The target is a putative redox protein from Gammaproteobacteria, annotated as a regulator of disulfide bond formation.

Target sequence (its residues carry no prefix below): MSKDNANYDLDARNLRCPLPLLKTKMMLSSMKDREILKVVATDSGSYRDIPAFIKSSVHNLISVIFYEDTHEYEFLIEKKDIDNS

Starting antibody Fv (heavy chain H: and light chain L:, each numbered sequentially): VH: DVQLQESGPSLVKPSQTLSLTCSVTGDSVSSGSWSWIRKFPGNRLEYMGYVTTRGSVNYNPSLKSRISITRDTSKNQYYLDLNSVTTEDTATYYCANGNGDYWGQGTLVTVSA VL: DIVLTQSPATLSVTPGNSVSLSCRASQSDTVLIHWYQQKSHESPRLLIKYDKTRDSGIPSRFSGSGSGTDFTLSINSVETEDFGMYFCQQVLGHRRTFGGGTKLEIK

All structures and changes in binding described here are computed, not measured.

Problem 1. With the starting design as the reference, what does H:p.Gly98Tyr do in CDR-H3?

Solution. Predicted affinity rises, and this design becomes the reference. Glycine makes no lasting contact, whereas tyrosine hydrogen-bonds to the backbone of target Val64 and rests against Ile65. Its ring and hydroxyl plausibly suit a strand offering both a nonpolar side chain and exposed backbone. Elsewhere, H:Tyr50 gains contact with Ile65, H:Asp27 forms a salt bridge with Lys3, and H:Asn58 loses its hydrogen bond to the Phe66 backbone.

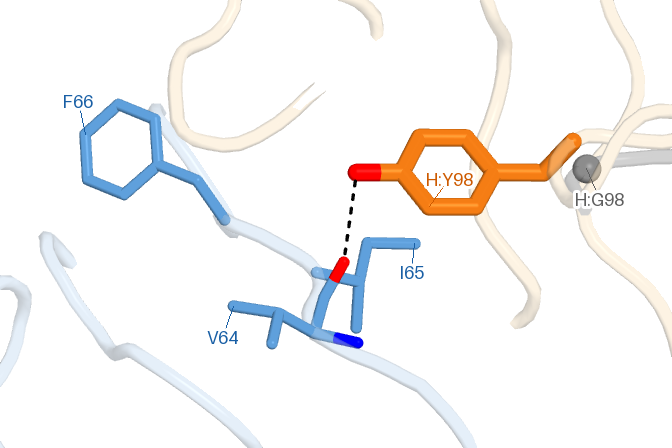
H:p.Gly98Tyr beside Val64, Ile65 and Phe66, with the old side chain gray, the new one orange and target residues blue. Each close-up shows one of several predicted models, with close polar atoms joined by dashes; the discussion ignores those that don't recur across predictions.

Problem 2. How does the design respond to H:p.Tyr50Trp in CDR-H2?

Solution. Computed binding goes down sharply, and the edit is dropped. H:Tyr50 lies against Ile65 and hydrogen-bonds to the Phe66 backbone. Tryptophan is bulkier and has no hydroxyl, so it may not fit the same way, but the complex cannot be modelled reliably enough to tell.

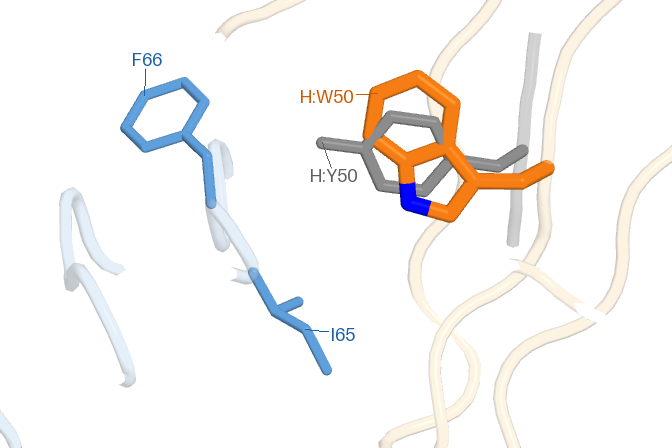
H:p.Tyr50Trp near Ile65 and Phe66.

Problem 3. What follows from H:p.Thr52Val in CDR-H2 together with L:p.Lys52Gln in CDR-L2?

Solution. Predicted binding is greatly reduced, so the reference stands. H:Thr52 normally sits against Tyr67, while L:Lys52 hydrogen-bonds to the backbones of Lys55 and Ser57. The edits remove a hydroxyl and a positive charge, respectively. No dependable binding geometry emerges, and either could be responsible.

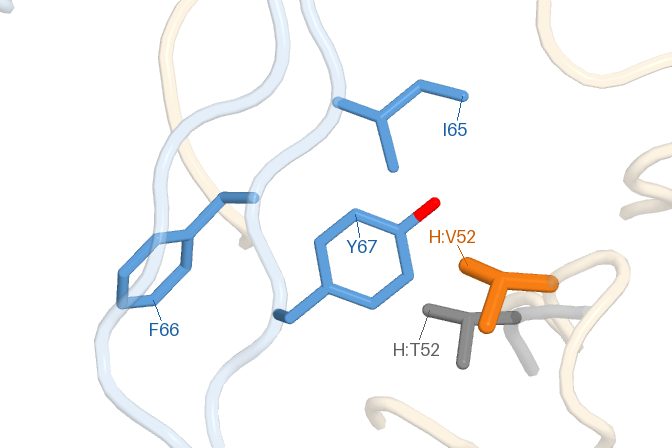
H:p.Thr52Val near Ile65, Phe66 and Tyr67.

Problem 4. What happens with H:p.Ser33Arg in CDR-H1 and L:p.Asp51Val in CDR-L2?

Solution. The pair is predicted to weaken binding and is not kept. Where serine only grazes Ile65, arginine leans on it and forms a salt bridge with Asp4. Valine still touches Lys55 but cannot make aspartate's salt bridge to it. L:Thr30 gains contact with Ala52, and H:Tyr50 loses Ile65. The lost charge pair may matter more than the new one, although neither edit is tested alone.

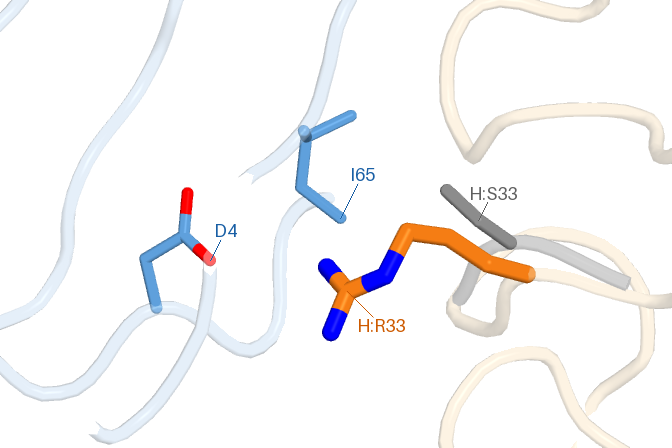
H:p.Ser33Arg with Asp4 and Ile65.

Problem 5. How do H:p.Val57Ile in CDR-H2 and H:p.Tyr98Trp in CDR-H3 fare?

Solution. Predicted affinity decreases, and both are discarded. H:Ile57, like the valine, hardly reaches Glu68. Tryptophan keeps the hydrogen bond to the Val64 backbone and lies against Val64 as well as Ile65, but H:Tyr50 loses its hold on Ile65. The larger ring may crowd its neighbour, though the isoleucine's share is unknown.

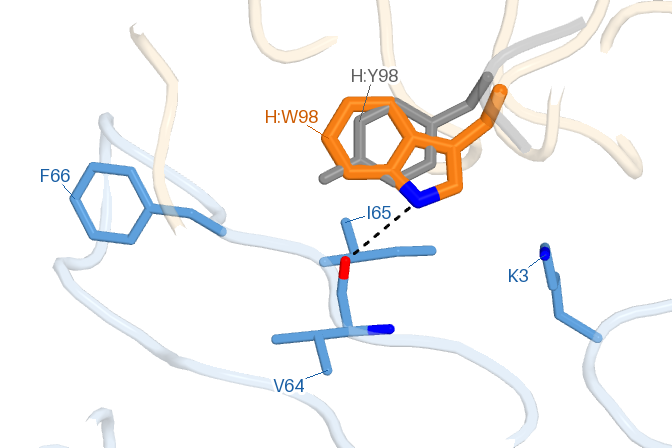
H:p.Tyr98Trp among Lys3, Val64, Ile65 and Phe66.

Problem 6. What is the effect of H:p.Asn58Tyr in CDR-H2 with L:p.Asp55Glu in CDR-L2?

Solution. Computed binding goes down, leaving the reference in place. Tyrosine gives up asparagine's hydrogen bond to Glu68 and finds no stable partner. Neither acid at L:55 engages the target. L:Lys52 settles against Lys55, but H:Asp27 loses its salt bridge and H:Tyr50 loses both Ile65 and the Phe66 backbone. A bulky ring at H:58 could be disturbing H:Tyr50, but the trial does not isolate it.

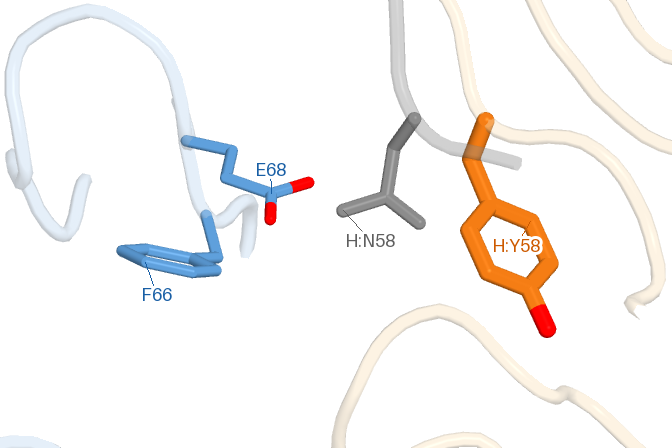
H:p.Asn58Tyr near Phe66 and Glu68.

Problem 7. What comes of H:p.Asn58Val in CDR-H2 with H:p.Asn99His in CDR-H3?

Solution. Predicted affinity rises substantially, and both edits enter the reference. Valine trades the Glu68 hydrogen bond for faint contact with Phe66 and Glu68. H:Asn99 only brushes Ile62 and Ser63, whereas histidine rests on Met1. L:Thr30 gains a hydrogen bond to the Arg48 backbone, and H:Asp27 loses its salt bridge to Lys3. These modest shifts do not account for so large a gain, and neither edit can take the credit alone.

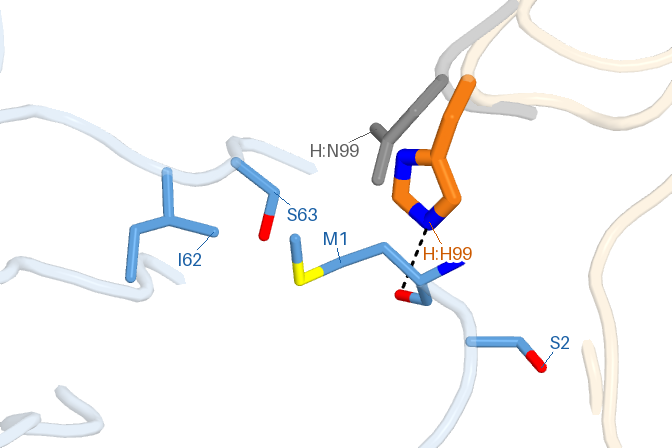
H:p.Asn99His with Met1, Ser2, Ile62 and Ser63.

Problem 8. What does L:p.Thr53Asn do in CDR-L2?

Solution. Predicted binding is essentially unchanged, so threonine stays. It scarcely meets Asn60, while asparagine's amide hydrogen-bonds to Asn60 and the Leu61 backbone. Such bonds may merely replace bonds to water.

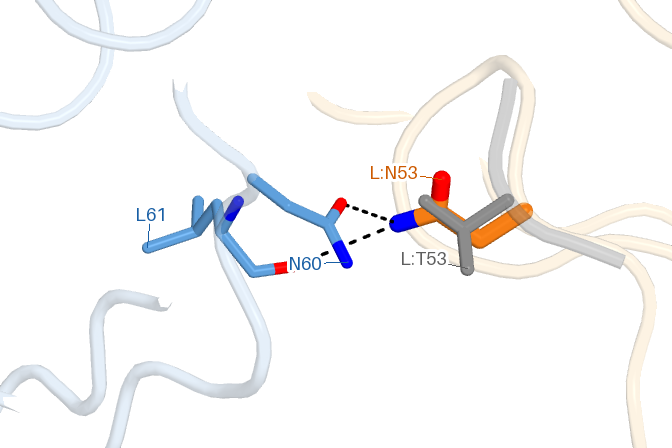
L:p.Thr53Asn beside Asn60 and Leu61.

Problem 9. How does the design take H:p.Ser31Arg in CDR-H1 with H:p.Tyr50Leu in CDR-H2?

Solution. Predicted affinity falls steeply, and the pair is rejected. H:Ser31 has no regular target partner to lose. Leucine is nonpolar enough for Ile65, but its side chain cannot hydrogen-bond to the Phe66 backbone as tyrosine's can. The modelled complex is unreliable, as with tryptophan, which suggests H:50 without clearing the arginine.

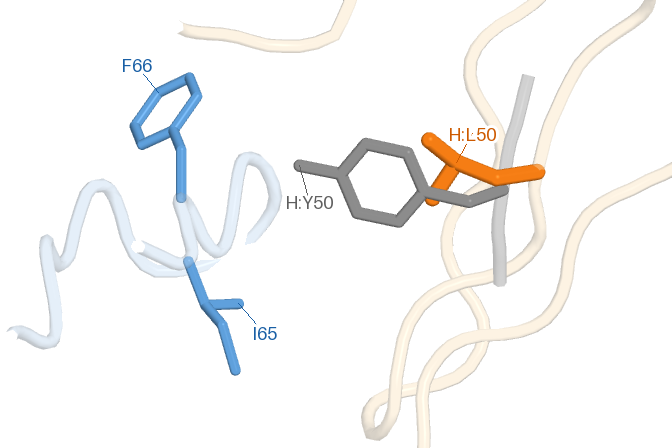
H:p.Tyr50Leu near Ile65 and Phe66.

Problem 10. What happens with L:p.Thr53Val in CDR-L2?

Solution. Computed binding stays about level, and the edit is set aside. Swapping the hydroxyl for a methyl removes the faint contact with Asn60, which apparently contributes little.

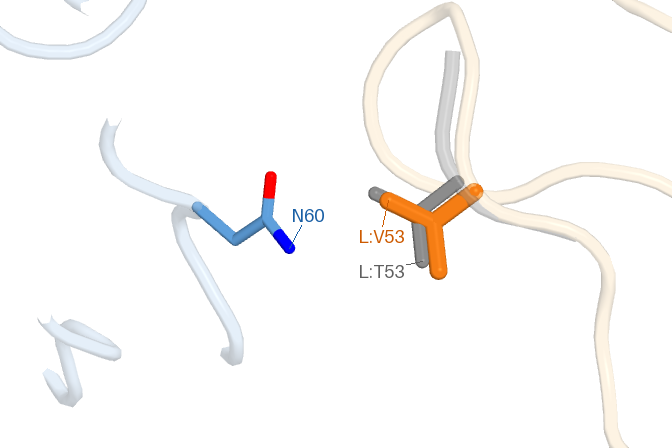
L:p.Thr53Val near Asn60.

Problem 11. What does H:p.Thr53Asp do in CDR-H2?

Solution. This edit is predicted to strengthen binding and joins the reference. H:Thr53 hydrogen-bonds to Tyr67 in the starting design but by this point only skims it. Aspartate restores a hydrogen bond, probably because a carboxylate is a good acceptor for a tyrosine hydroxyl.

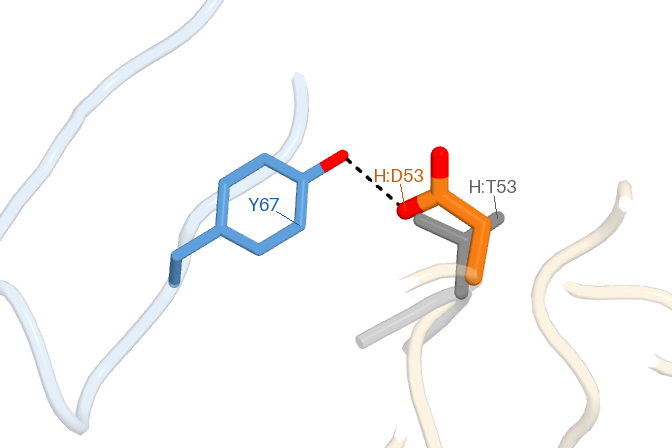
H:p.Thr53Asp beside Tyr67.

Problem 12. What results from H:p.Ser30Ala in CDR-H1 with H:p.Val58Ser in CDR-H2?

Solution. Predicted affinity holds roughly steady, and neither edit is adopted. H:30 stays out of contact. H:Val58, now resting on Phe66, gives way to a serine that touches and hydrogen-bonds to Glu68. H:Tyr98 moves its backbone hydrogen bond from Val64 to Phe66, and H:Asp53 sits closer against Tyr67. H:Tyr50 loses Ile65, and H:Arg54 loses a hydrogen bond to Thr70. The gains and losses seem to cancel.

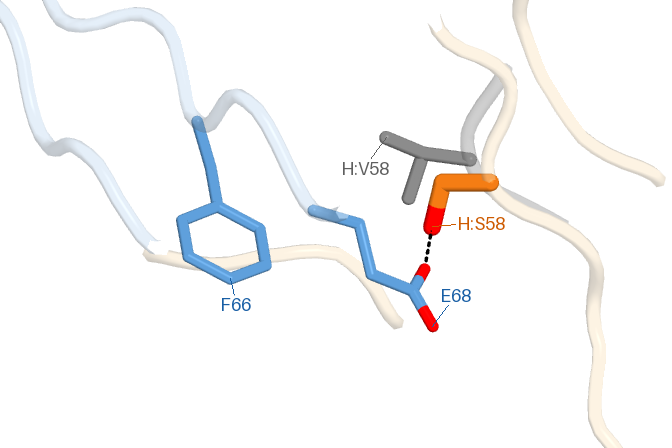
H:p.Val58Ser with Phe66 and Glu68.

Problem 13. What if H:p.Val58Ser is paired with L:p.Thr53Asn?

Solution. Predicted binding is much the same, so the reference remains. Serine again exchanges Phe66 for Glu68, with the same shifts at H:Tyr50, H:Arg54 and H:Tyr98. L:Asn53 hydrogen-bonds to Asn60, H:His99 meets Ile65, and L:Asp29 forms a salt bridge with Arg48. H:58 appears to accept a small side chain, polar or not.

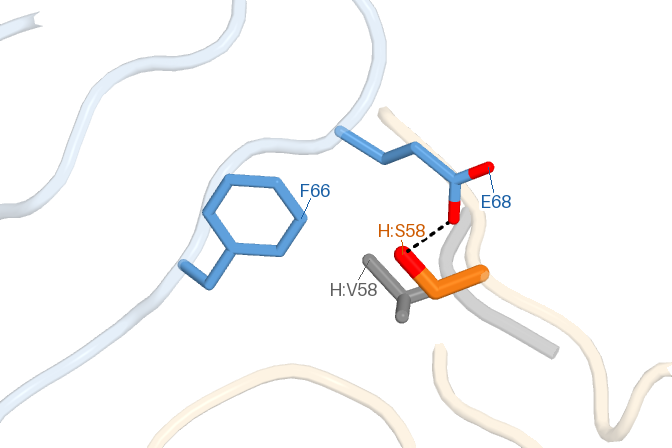
H:p.Val58Ser near Phe66 and Glu68.

Problem 14. How does H:p.Gly32Asp in CDR-H1 combine with L:p.Thr53Asn?

Solution. Computed binding shows no clear change, and neither is retained. H:32 finds no partner as glycine or aspartate. L:Asn53 hydrogen-bonds to the Leu61 backbone, while the links from H:Arg54 to Thr70 and from L:Asp29 to Arg48 lapse at no evident net cost.

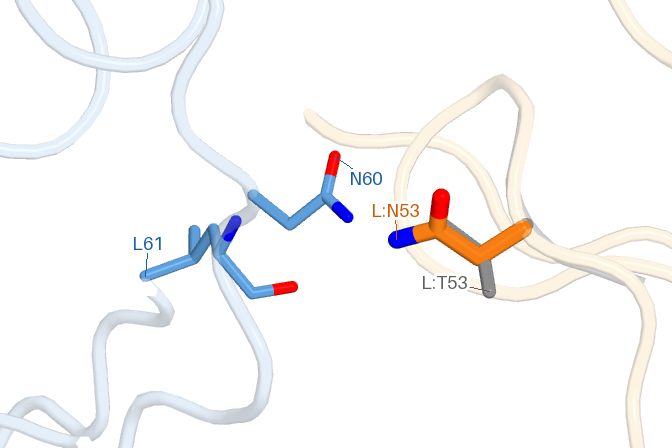
L:p.Thr53Asn with Asn60 and Leu61.

Problem 15. What about L:p.Thr53Asn with L:p.Asp55Gln, both in CDR-L2?

Solution. Predicted affinity is about the same, and the reference is kept. Asparagine bonds to Asn60 and the Leu61 backbone. L:55 makes no persistent target contact whether charged or neutral, which may explain its tolerance of glutamine.

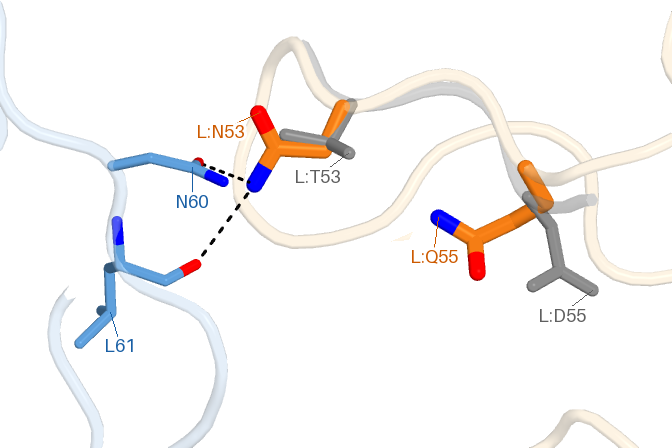
L:p.Thr53Asn and L:p.Asp55Gln, with Asn60 and Leu61.

Problem 16. What follows from H:p.Tyr50Arg in CDR-H2 with L:p.Val31Thr in CDR-L1?

Solution. Computed binding goes down markedly, and both are dropped. Arginine puts a flexible, charged chain where a ring meets Ile65 and Phe66. L:Val31 bonds to Lys55 through its backbone, which threonine could in principle also do. That makes H:50 the likelier cause, though no trustworthy model of the complex confirms it.

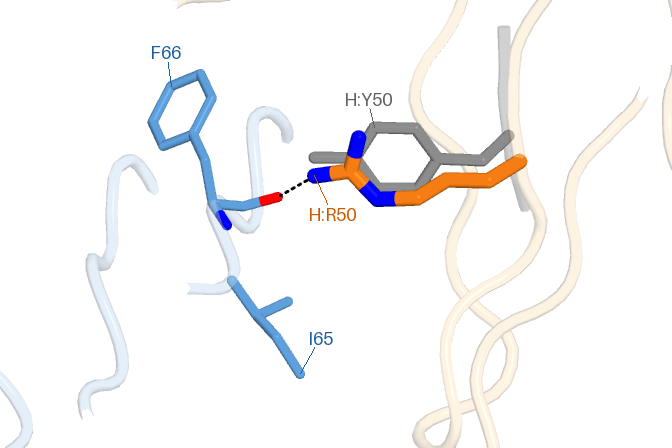
H:p.Tyr50Arg near Ile65 and Phe66.

Problem 17. What is the effect of H:p.Ser56Arg in CDR-H2 with H:p.Tyr98Gly in CDR-H3?

Solution. Predicted affinity decreases greatly, so the reference stands. H:Ser56 rests against Asp69, where arginine would suit the charge but may be too long. Glycine removes the side chain that holds Val64 and Ile65, undoing the gain of trial 1. The binder cannot be placed with any certainty, although the starting design could be with H:Gly98, so arginine may contribute too.

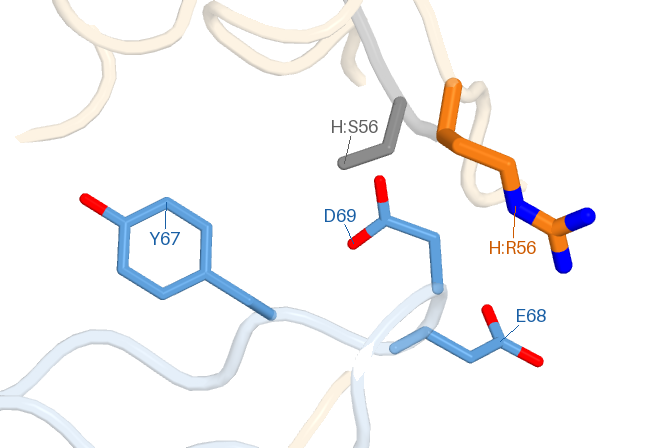
H:p.Ser56Arg near Tyr67, Glu68 and Asp69.

Problem 18. What does L:p.Thr53Asn do alone on the current reference?

Solution. Predicted binding is effectively unchanged, and the edit is not carried forward. Asparagine hydrogen-bonds to Asn60 where threonine has no consistent contact, and L:Leu92 replaces L:Asp29 against Arg48. Again the added bond brings no clear benefit.

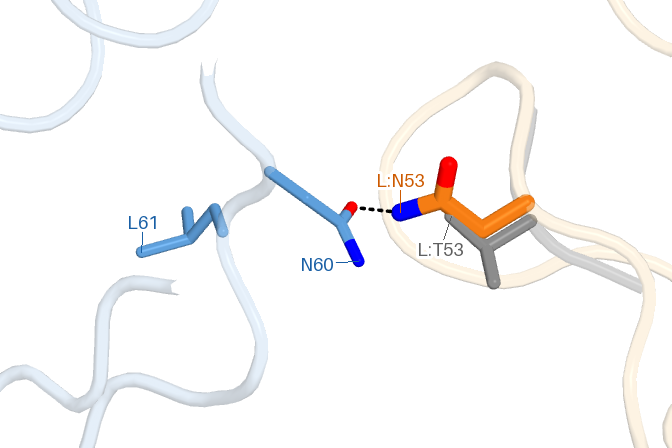
L:p.Thr53Asn next to Asn60 and Leu61.

The best design is the one from trial 11, carrying H:p.Thr53Asp, H:p.Asn58Val, H:p.Gly98Tyr and H:p.Asn99His. Its interface is modelled with confidence, and its predicted binding is greatly improved over the start.

Final sequence: VH: DVQLQESGPSLVKPSQTLSLTCSVTGDSVSSGSWSWIRKFPGNRLEYMGYVTDRGSVVYNPSLKSRISITRDTSKNQYYLDLNSVTTEDTATYYCANYHGDYWGQGTLVTVSA VL: DIVLTQSPATLSVTPGNSVSLSCRASQSDTVLIHWYQQKSHESPRLLIKYDKTRDSGIPSRFSGSGSGTDFTLSINSVETEDFGMYFCQQVLGHRRTFGGGTKLEIK

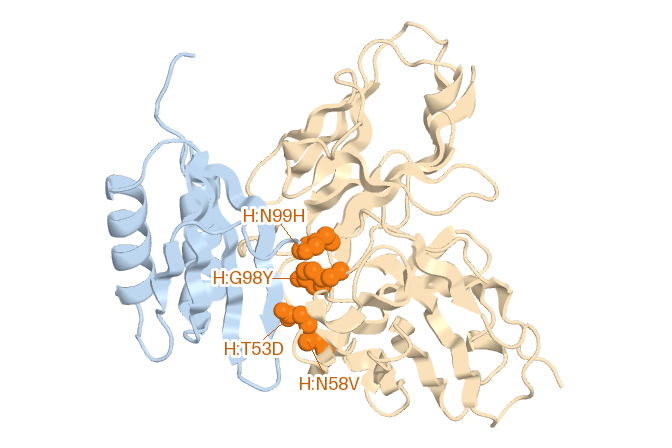
The whole final complex, with the target pale blue, the binder pale orange and side chains that differ from the start as orange spheres.

The predictions favor a binder that follows the target strand from Leu61 to Tyr67 with tyrosines, each combining nonpolar contact with a backbone hydrogen bond. L:Tyr50 covers Leu61 to Val64, H:Tyr98 engages Val64 and Ile65, and H:Tyr50 engages Ile65 and Phe66. Around Tyr67, they favor an acceptor such as aspartate at H:53, alongside H:Thr52 and H:Arg54, which pairs with Glu72. A small residue suits H:58, with valine arriving together with H:His99 in the largest predicted gain.

On the target helix, the model pairs acidic L:Asp51 with Lys55, and sets nonpolar L:Leu32 against Pro51 and L:Leu92 against Tyr47. Extra hydrogen bonds from L:53 bring no predicted advantage.

Above all, the predictions argue against replacing H:Tyr50. Less firmly, since the edits come in pairs, they disfavor changing H:Tyr98 or H:Thr52, placing bulky residues at H:56 or H:58, and removing the charges of L:Asp51 or L:Lys52.